# Side-chain substitutions in a minibinder against a Rieske domain

The surface covered by the binder combined exposed strands with neighbouring loops, and mixed several arginines with small hydrophobic and aromatic side chains. It belonged to a Rieske domain-containing protein from a Phycisphaeraceae bacterium. All structures and binding outcomes described here were computed rather than measured.

Target sequence: MKKKKIAALDLDQIPDGTMQAVRVGRRNLLMVRQGHQVYALRNICAHQGARISDGVLTCTRRGGHVGEYVEEKAGRIIRCPWHNWEYDAVDGSALHDPKHTRVASYQTVVEDGKVWVMV

Starting minibinder, 64 residues: QIYPVIIEIPDDPDNEPYPELLRKPTITDPKTGKTFSLPKDYLGVEVTDTGDGNLKVIFYFKEN

The two are predicted to dock like this:
Amino acid sequence: MKKKKIAALDLDQIPDGTMQAVRVGRRNLLMVRQGHQVYALRNICAHQGARISDGVLTCTRRGGHVGEYVEEKAGRIIRCPWHNWEYDAVDGSALHDPKHTRVASYQTVVEDGKVWVMV
Amino acid sequence: QIYPVIIEIPDDPDNEPYPELLRKPTITDPKTGKTFSLPKDYLGVEVTDTGDGNLKVIFYFKEN
């Protein structure tokens, strides 16, 4: 059962370090760009169906020594605008419940300046 | 033990109504007719792709 390869858009249409709603065939996706890497999720919050593209692209933070914070997963965490559920762009998992809560994640291929989605 | 309730939802990209299912206070398992409260009673929820672009929503409940 080989996945189909669907053309999405040119890589330069997604500024580095940003995310963008992209319609790919009959699917509304969210694409998150980190350099030459693009992550693709279904553009829907598993909580109550908000468009997660309307949220913010952020990071996780971890406390260090007193008064210090360490940013982790910068530019890879999508925070839903309705109730602040957060998703890892890499695999669509919800940070508060990565074992049981997720949105659909899609493999991408970046070739010759183009982004392809495997479905 | 974890009990999944699986609902397939047509998804129309041109008429983007959010799936009302995700906002309802209850869900009924179509296989058994058993009703569960949302979101209070579930352990988690997955929104997945059916392979043809529709949505498959899996609610996880704790089996009593």
């Amino acid at each position: 059962m080989k996945k189909k390869k669907i053309a999405a858009l040119d890589l330069d249409q997604i500024p580095d370090g940003t995310m963008q709603a992209v319609r790919v065939g009959r699917r509304n996706l969210l694409m998150v760009r980190q350099g030459h890497q693009v992550y693709a999720l279904r553009n829907i919050c598993a909580h109550q169906g908000a468009r997660i593209s309307d949220g913010v692209l952020t990071c996780t933070r971890r406390g260090g020594h007193v008064g210090e914070y360490v940013e982790e997963k910068a530019g890879r965490i999508i925070r839903c605008p309705w109730h602040n559920w957060e998703y890892d762009a890499v695999d669509g998992s919800a940070l508060h419940d990565p074992k049981h809560t997720r949105v659909a994640s899609y493999q991408t291929v970046v070739e010759d300046g183009k982004v392809w989605v495997m479905v | 033990q974890i009990y999944p309730v699986i609902i397939e939802i047509p998804d129309d990209p041109d008429n983007e109504p959010y799936p009302e299912l995700l906002r309802k206070p209850t869900i009924t398992d179509p296989k058994t007719g058993k009703t569960f409260s949302l979101p209070k009673d579930y352990l988690g929820v997955e929104v997945t792709d059916t392979g043809d672009g529709n949505l498959k929503v899996i609610f996880y409940f704790k089996e009593n």

The binder's fourth strand paired with the target backbone around Arg102, while its first helix lay against the target loop running from Ile44 to Ala50. Each candidate was made from, and compared with, the best design so far, called the template. Substitutions always refer to the binder.

## 1. Val47 to Ile

The binder bearing Val47 to Ile was predicted to engage the target about as tightly as the template did. In the fourth strand, valine touched target Ala46 and formed backbone hydrogen bonds with target Arg102 and Ala104. Isoleucine preserved these and also reached target Ile44. The extra methylene apparently fitted without adding much, and the substitution was not retained.

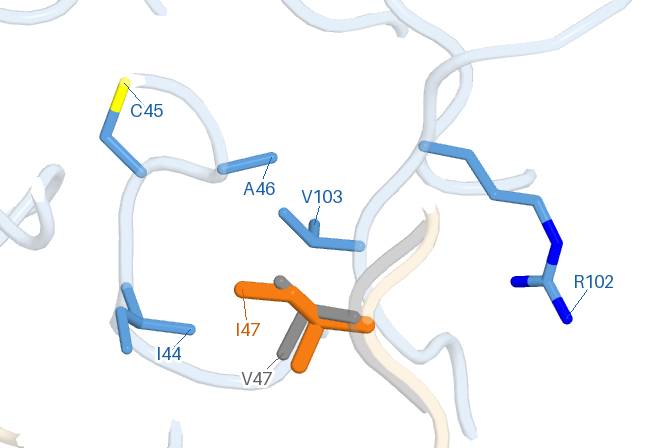
Val47 to Ile near target Ile44, Ala46 and Arg102, with the old side chain gray, the new one orange and target residues blue. In every panel, a dashed line is a polar contact in that particular model; the text follows the consensus of the predictions, so the two can differ.

## 2. Asp49 to Ser

The Asp49 to Ser variant was computed to bind far worse and was discarded. Further along the same strand, aspartate had formed salt bridges with target Arg27 and Arg42 and a hydrogen bond with target Tyr106. The serine variant could not be placed reliably on the target, so its contacts were unknown. A short, neutral side chain presumably could not replace a carboxylate between arginines.

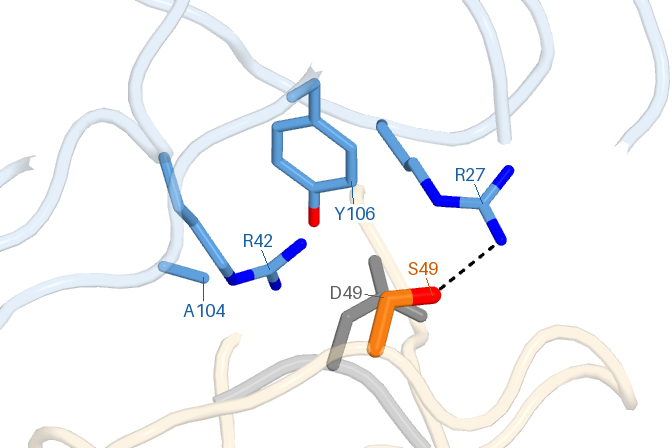
Asp49 to Ser beside target Arg27, Arg42 and Tyr106.

## 3. Asp49 to Glu

Following Asp49 to Glu, the complex showed essentially unchanged predicted binding. Glutamate reproduced the salt bridges to target Arg27 and Arg42 and the hydrogen bond to target Tyr106, although binder Gly51 lost its bond to target Arg27. Set beside serine, this suggested that charge mattered more than exact length. The template kept aspartate.

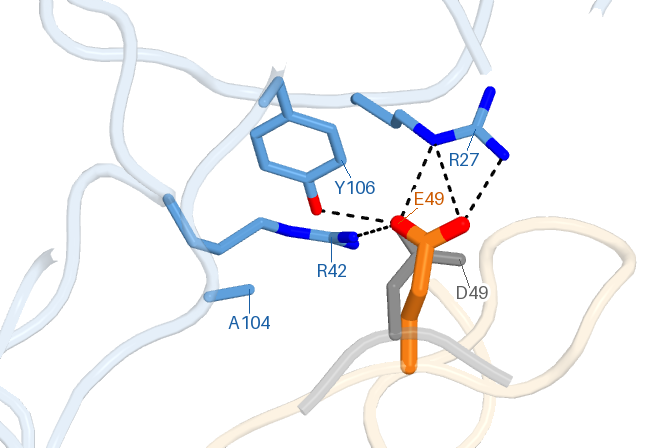
Asp49 to Glu among target Arg27, Arg42 and Tyr106.

## 4. Val45 to Asp

Val45 to Asp was predicted to render the binder far less potent at binding the target. Valine had rested against target Ala46 while its backbone bonded to target His100, Thr101 and Arg102. No trustworthy arrangement of the complex emerged with aspartate. Burying a charge beside alanine, with a residue poorly suited to strands, may have disrupted the pairing. The candidate was dropped.

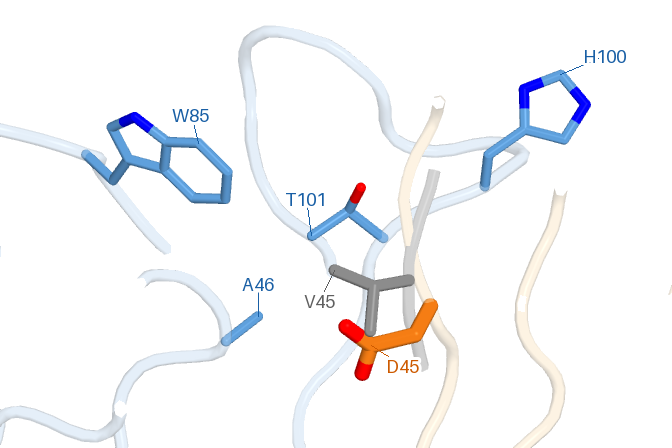
Val45 to Asp with target Ala46, Trp85, His100 and Thr101.

## 5. Leu22 to His and Val47 to Trp

The binder bearing Leu22 to His and Val47 to Trp engaged the target far less tightly in the model, and neither change was kept. In the helix, leucine's packing against target Gln48 gave way to a histidine hydrogen bond with the backbone of target His47. Tryptophan maintained the strand pairing but touched target Val103 instead of Ala46, and binder Val45 lost its bond to target Thr101. The indole may have been too bulky, but its effect could not be separated from that of the histidine.

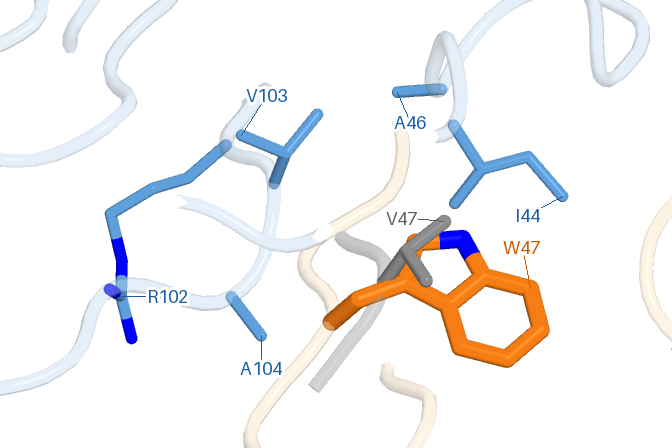
Val47 to Trp near target Ala46, Arg102, Val103 and Ala104.

## 6. Gly53 to Tyr

The Gly53 to Tyr variant was expected to bind worse and was set aside. In the loop after the fourth strand, the glycine backbone had accepted hydrogen bonds from target Arg26 and Arg42. Tyrosine merely lay against target Arg26, and binder Gly51 and Asp52 also lost their backbone bonds to the target. The turn probably relied on glycine's conformational freedom to present its backbone to the arginines.

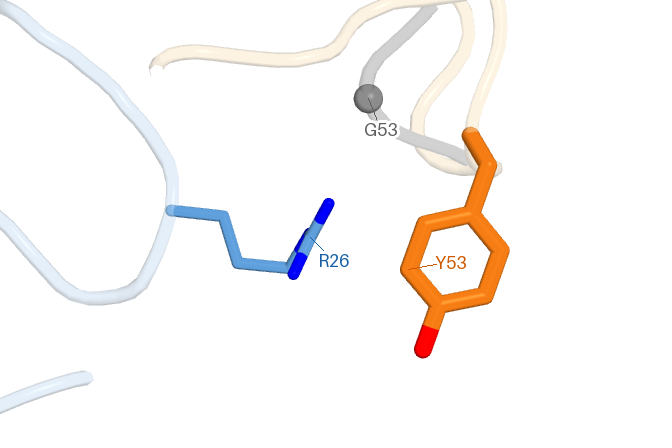
Gly53 to Tyr beside target Arg26, with the old binder laid onto the new pose.

## 7. Pro19 to Arg

Following Pro19 to Arg, the complex showed greatly improved predicted binding, and this candidate became the template. In the helix, proline had touched target Ile44, whereas arginine lay against target Gly49 and Trp82. Binder Asp11 exchanged its bond to target Arg26 for hydrogen bonds with target Asn28, and binder Pro13 left target Arg23 and Arg26. Arginine formed no salt bridge, so the gain plausibly came from its reach along the target loop, from a resettling of the binder once proline was gone, or from both.

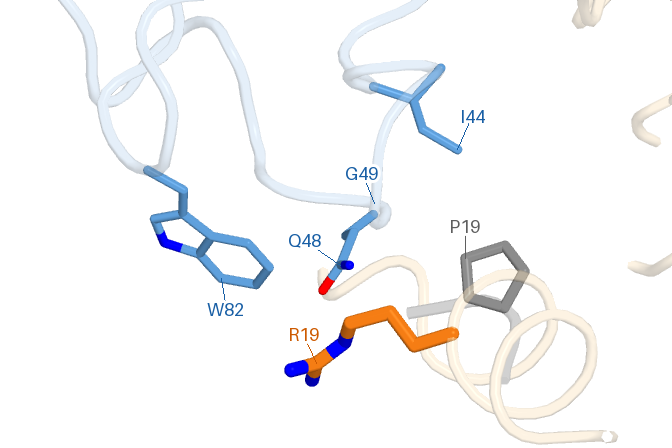
Pro19 to Arg with target Ile44, Gly49 and Trp82.

## 8. Asp49 to Leu

Asp49 to Leu rendered the binder far less potent in the prediction, and aspartate was retained. Leucine still touched target Arg27, Arg42 and Tyr106, but the salt bridges and hydrogen bond disappeared. Since leucine resembles aspartate in shape, filling the space seemed insufficient. Together with serine and glutamate, it pointed to a need for negative charge.

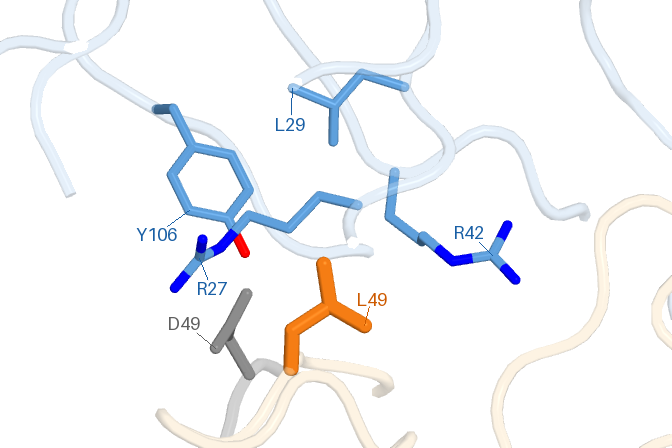
Asp49 to Leu among target Arg27, Leu29, Arg42 and Tyr106.

## 9. Tyr18 to Ile

The binder bearing Tyr18 to Ile was modelled as engaging the target less tightly than the template did. In the template's helix, tyrosine spread across target Ile44, Ala46, Gln48 and Gly49 and hydrogen-bonded to the Ala46 backbone. Isoleucine reached only target Ile44. A compact, branched side chain apparently could not cover the loop as a flat ring did, and tyrosine stayed.

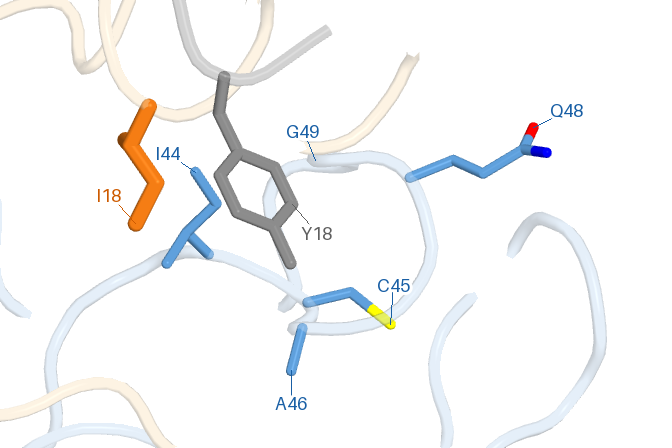
Tyr18 to Ile against target Ile44, Ala46, Gln48 and Gly49.

## 10. Asp11 to Ser and Asn15 to Tyr

The variant with Asp11 to Ser and Asn15 to Tyr was predicted to bind far worse and was abandoned. Both positions lay in the loop before the helix. Serine gave up aspartate's hydrogen bonds to target Asn28, bonded to the backbone of target Arg26, and reduced the salt bridge with target Arg42 to a hydrogen bond. Tyrosine kept asparagine's contacts with target Asn43 and Ile44 and reached the Asn28 backbone, but lost target Gly49. The missing charge was a plausible cause, although neither substitution was tested alone.

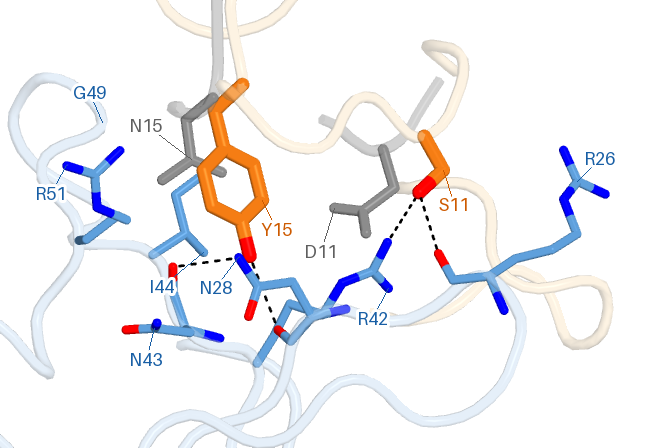
Asp11 to Ser and Asn15 to Tyr near target Asn28, Arg42, Asn43 and Gly49.

## 11. Gly53 to Glu and Asn54 to Trp

Following Gly53 to Glu and Asn54 to Trp, the complex showed impaired predicted binding, and the template was unchanged. Glutamate gained a salt bridge and a hydrogen bond with target Arg26 but lost glycine's backbone bond to target Arg42. Tryptophan, like asparagine, only grazed target Arg42. As with tyrosine at position 53, binder Gly51 lost its bond to target Arg27. This again suggested that the turn preferred glycine, although tryptophan may have contributed.

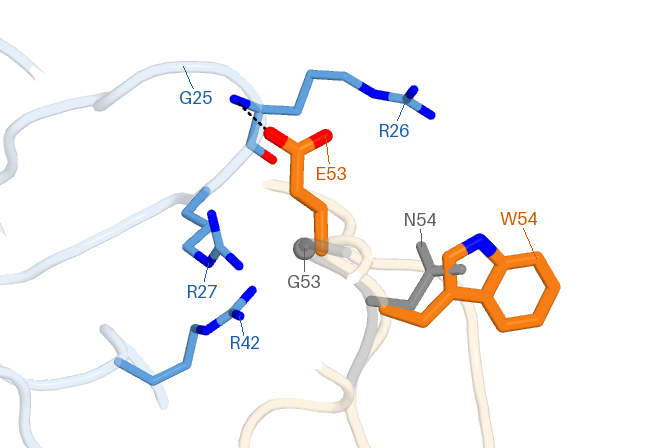
Gly53 to Glu and Asn54 to Trp beside target Arg26, Arg27 and Arg42.

## 12. Arg19 to His and Tyr42 to Phe

Arg19 to His with Tyr42 to Phe left the binder about equally potent in the model, so neither was adopted. Histidine lost target Trp82 but stayed against target Gly49 and hydrogen-bonded to the backbones of target Gln48 and Gly49. Binder Tyr42, in a loop, had only brushed target Ala46 and Trp85, and phenylalanine made no consistent contact. Position 19 thus seemed to need a side chain reaching target Gly49, rather than arginine specifically.

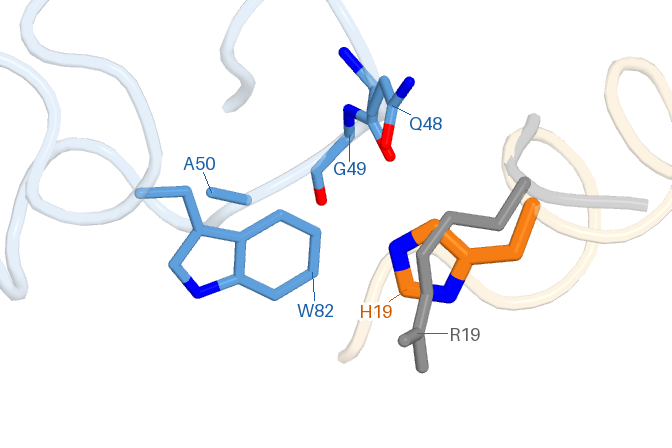
Arg19 to His with target Gln48, Gly49 and Trp82.

## 13. Tyr18 to Phe and Val47 to Ile

The binder bearing Tyr18 to Phe and Val47 to Ile was predicted to engage the target about as tightly as the template, which remained in place. Phenylalanine covered the same target residues as tyrosine but lacked the hydrogen bond to target Ala46. Isoleucine kept the strand pairing and lost contact with target Val103. Compared with isoleucine at position 18, this suggested that the aromatic ring mattered more than its hydroxyl.

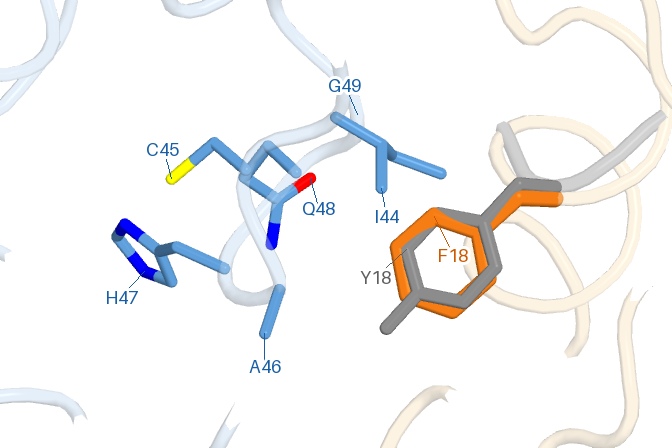
Tyr18 to Phe against target Ile44, Ala46, Gln48 and Gly49.

## 14. Val47 to Ile

The Val47 to Ile variant, now on the Arg19 template, bound about equally by computation. Valine here already touched target Ile44, Ala46 and Val103, and isoleucine kept all but Val103. Binder Glu46 gained a salt bridge with target Arg102, without evident benefit. The isoleucine therefore seemed unlikely to have masked a cost of phenylalanine in the preceding candidate. Valine was retained.

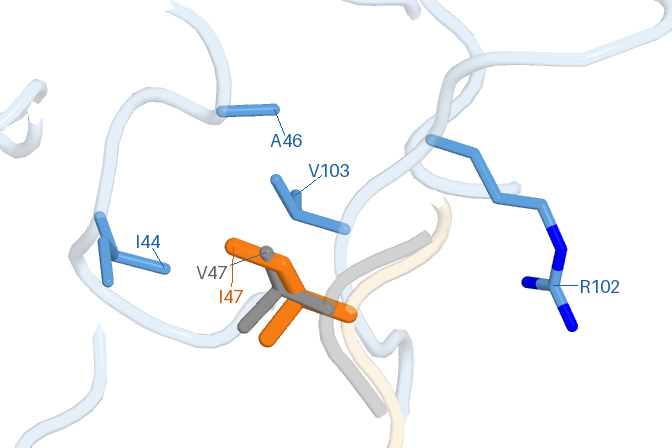
Val47 to Ile near target Ile44, Ala46, Arg102 and Val103.

## 15. Gly44 to His

Following Gly44 to His, the complex showed about the same predicted binding. Glycine, early in the fourth strand, had scarcely met target Asp97, His100 and Thr101. Histidine hydrogen-bonded to target Asp97 and leaned on target His100, but binder Val45 lost its backbone bond to the latter. The gain and loss may have cancelled, and glycine was kept.

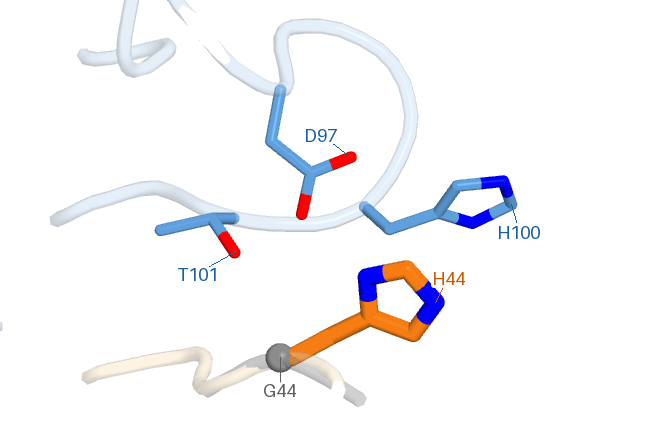
Gly44 to His beside target Asp97, His100 and Thr101.

## 16. Leu43 to Arg and Val45 to Thr

Leu43 to Arg with Val45 to Thr was predicted to render the binder more potent, and both entered the template. Leucine had made only glancing contact with target Asp97 and His100. Arginine formed a salt bridge with the former and both touched and hydrogen-bonded to the latter. Threonine, neutral and branched like valine, preserved the contact with target Ala46 and the strand's backbone bonds. The new charge pair was a plausible source of the gain, but neither substitution was isolated.

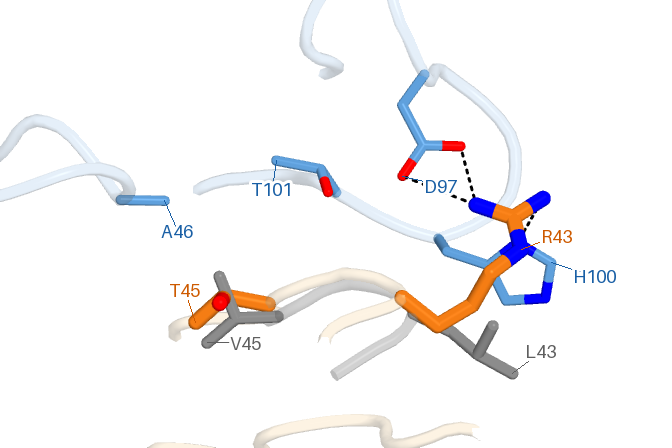
Leu43 to Arg and Val45 to Thr with target Ala46, Asp97, His100 and Thr101.

## The final design and the preferences of the target

The best design overall carried Pro19 to Arg, Leu43 to Arg and Val45 to Thr. It was predicted to bind far better than the starting design, with a confidently modelled interface.

Final sequence: QIYPVIIEIPDDPDNEPYRELLRKPTITDPKTGKTFSLPKDYRGTEVTDTGDGNLKVIFYFKEN

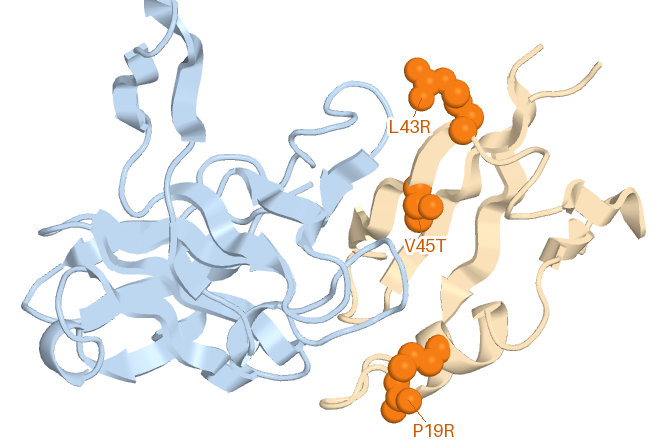
The final complex, with the target pale blue, the binder pale orange and side chains differing from the start as orange spheres.

The predictions favored a binder strand paired with the target backbone from His100 to Ala104, carrying compact, uncharged, branched side chains at positions 45 and 47. Binder position 49 needed a carboxylate, from aspartate or glutamate, to meet target Arg27, Arg42 and Tyr106. In the helix, they favored an aromatic ring at position 18 and arginine or histidine at position 19, facing the target loop around Gly49. On less direct evidence from paired substitutions, they also supported binder Asp11 near target Arg42 and binder Arg43 near target Asp97.

The predictions argued against a neutral residue at binder position 49, aspartate at 45, isoleucine at 18, proline at 19 and replacement of Gly53. Tryptophan at 47 and serine at 11 were also suspect, although each was seen only alongside another change.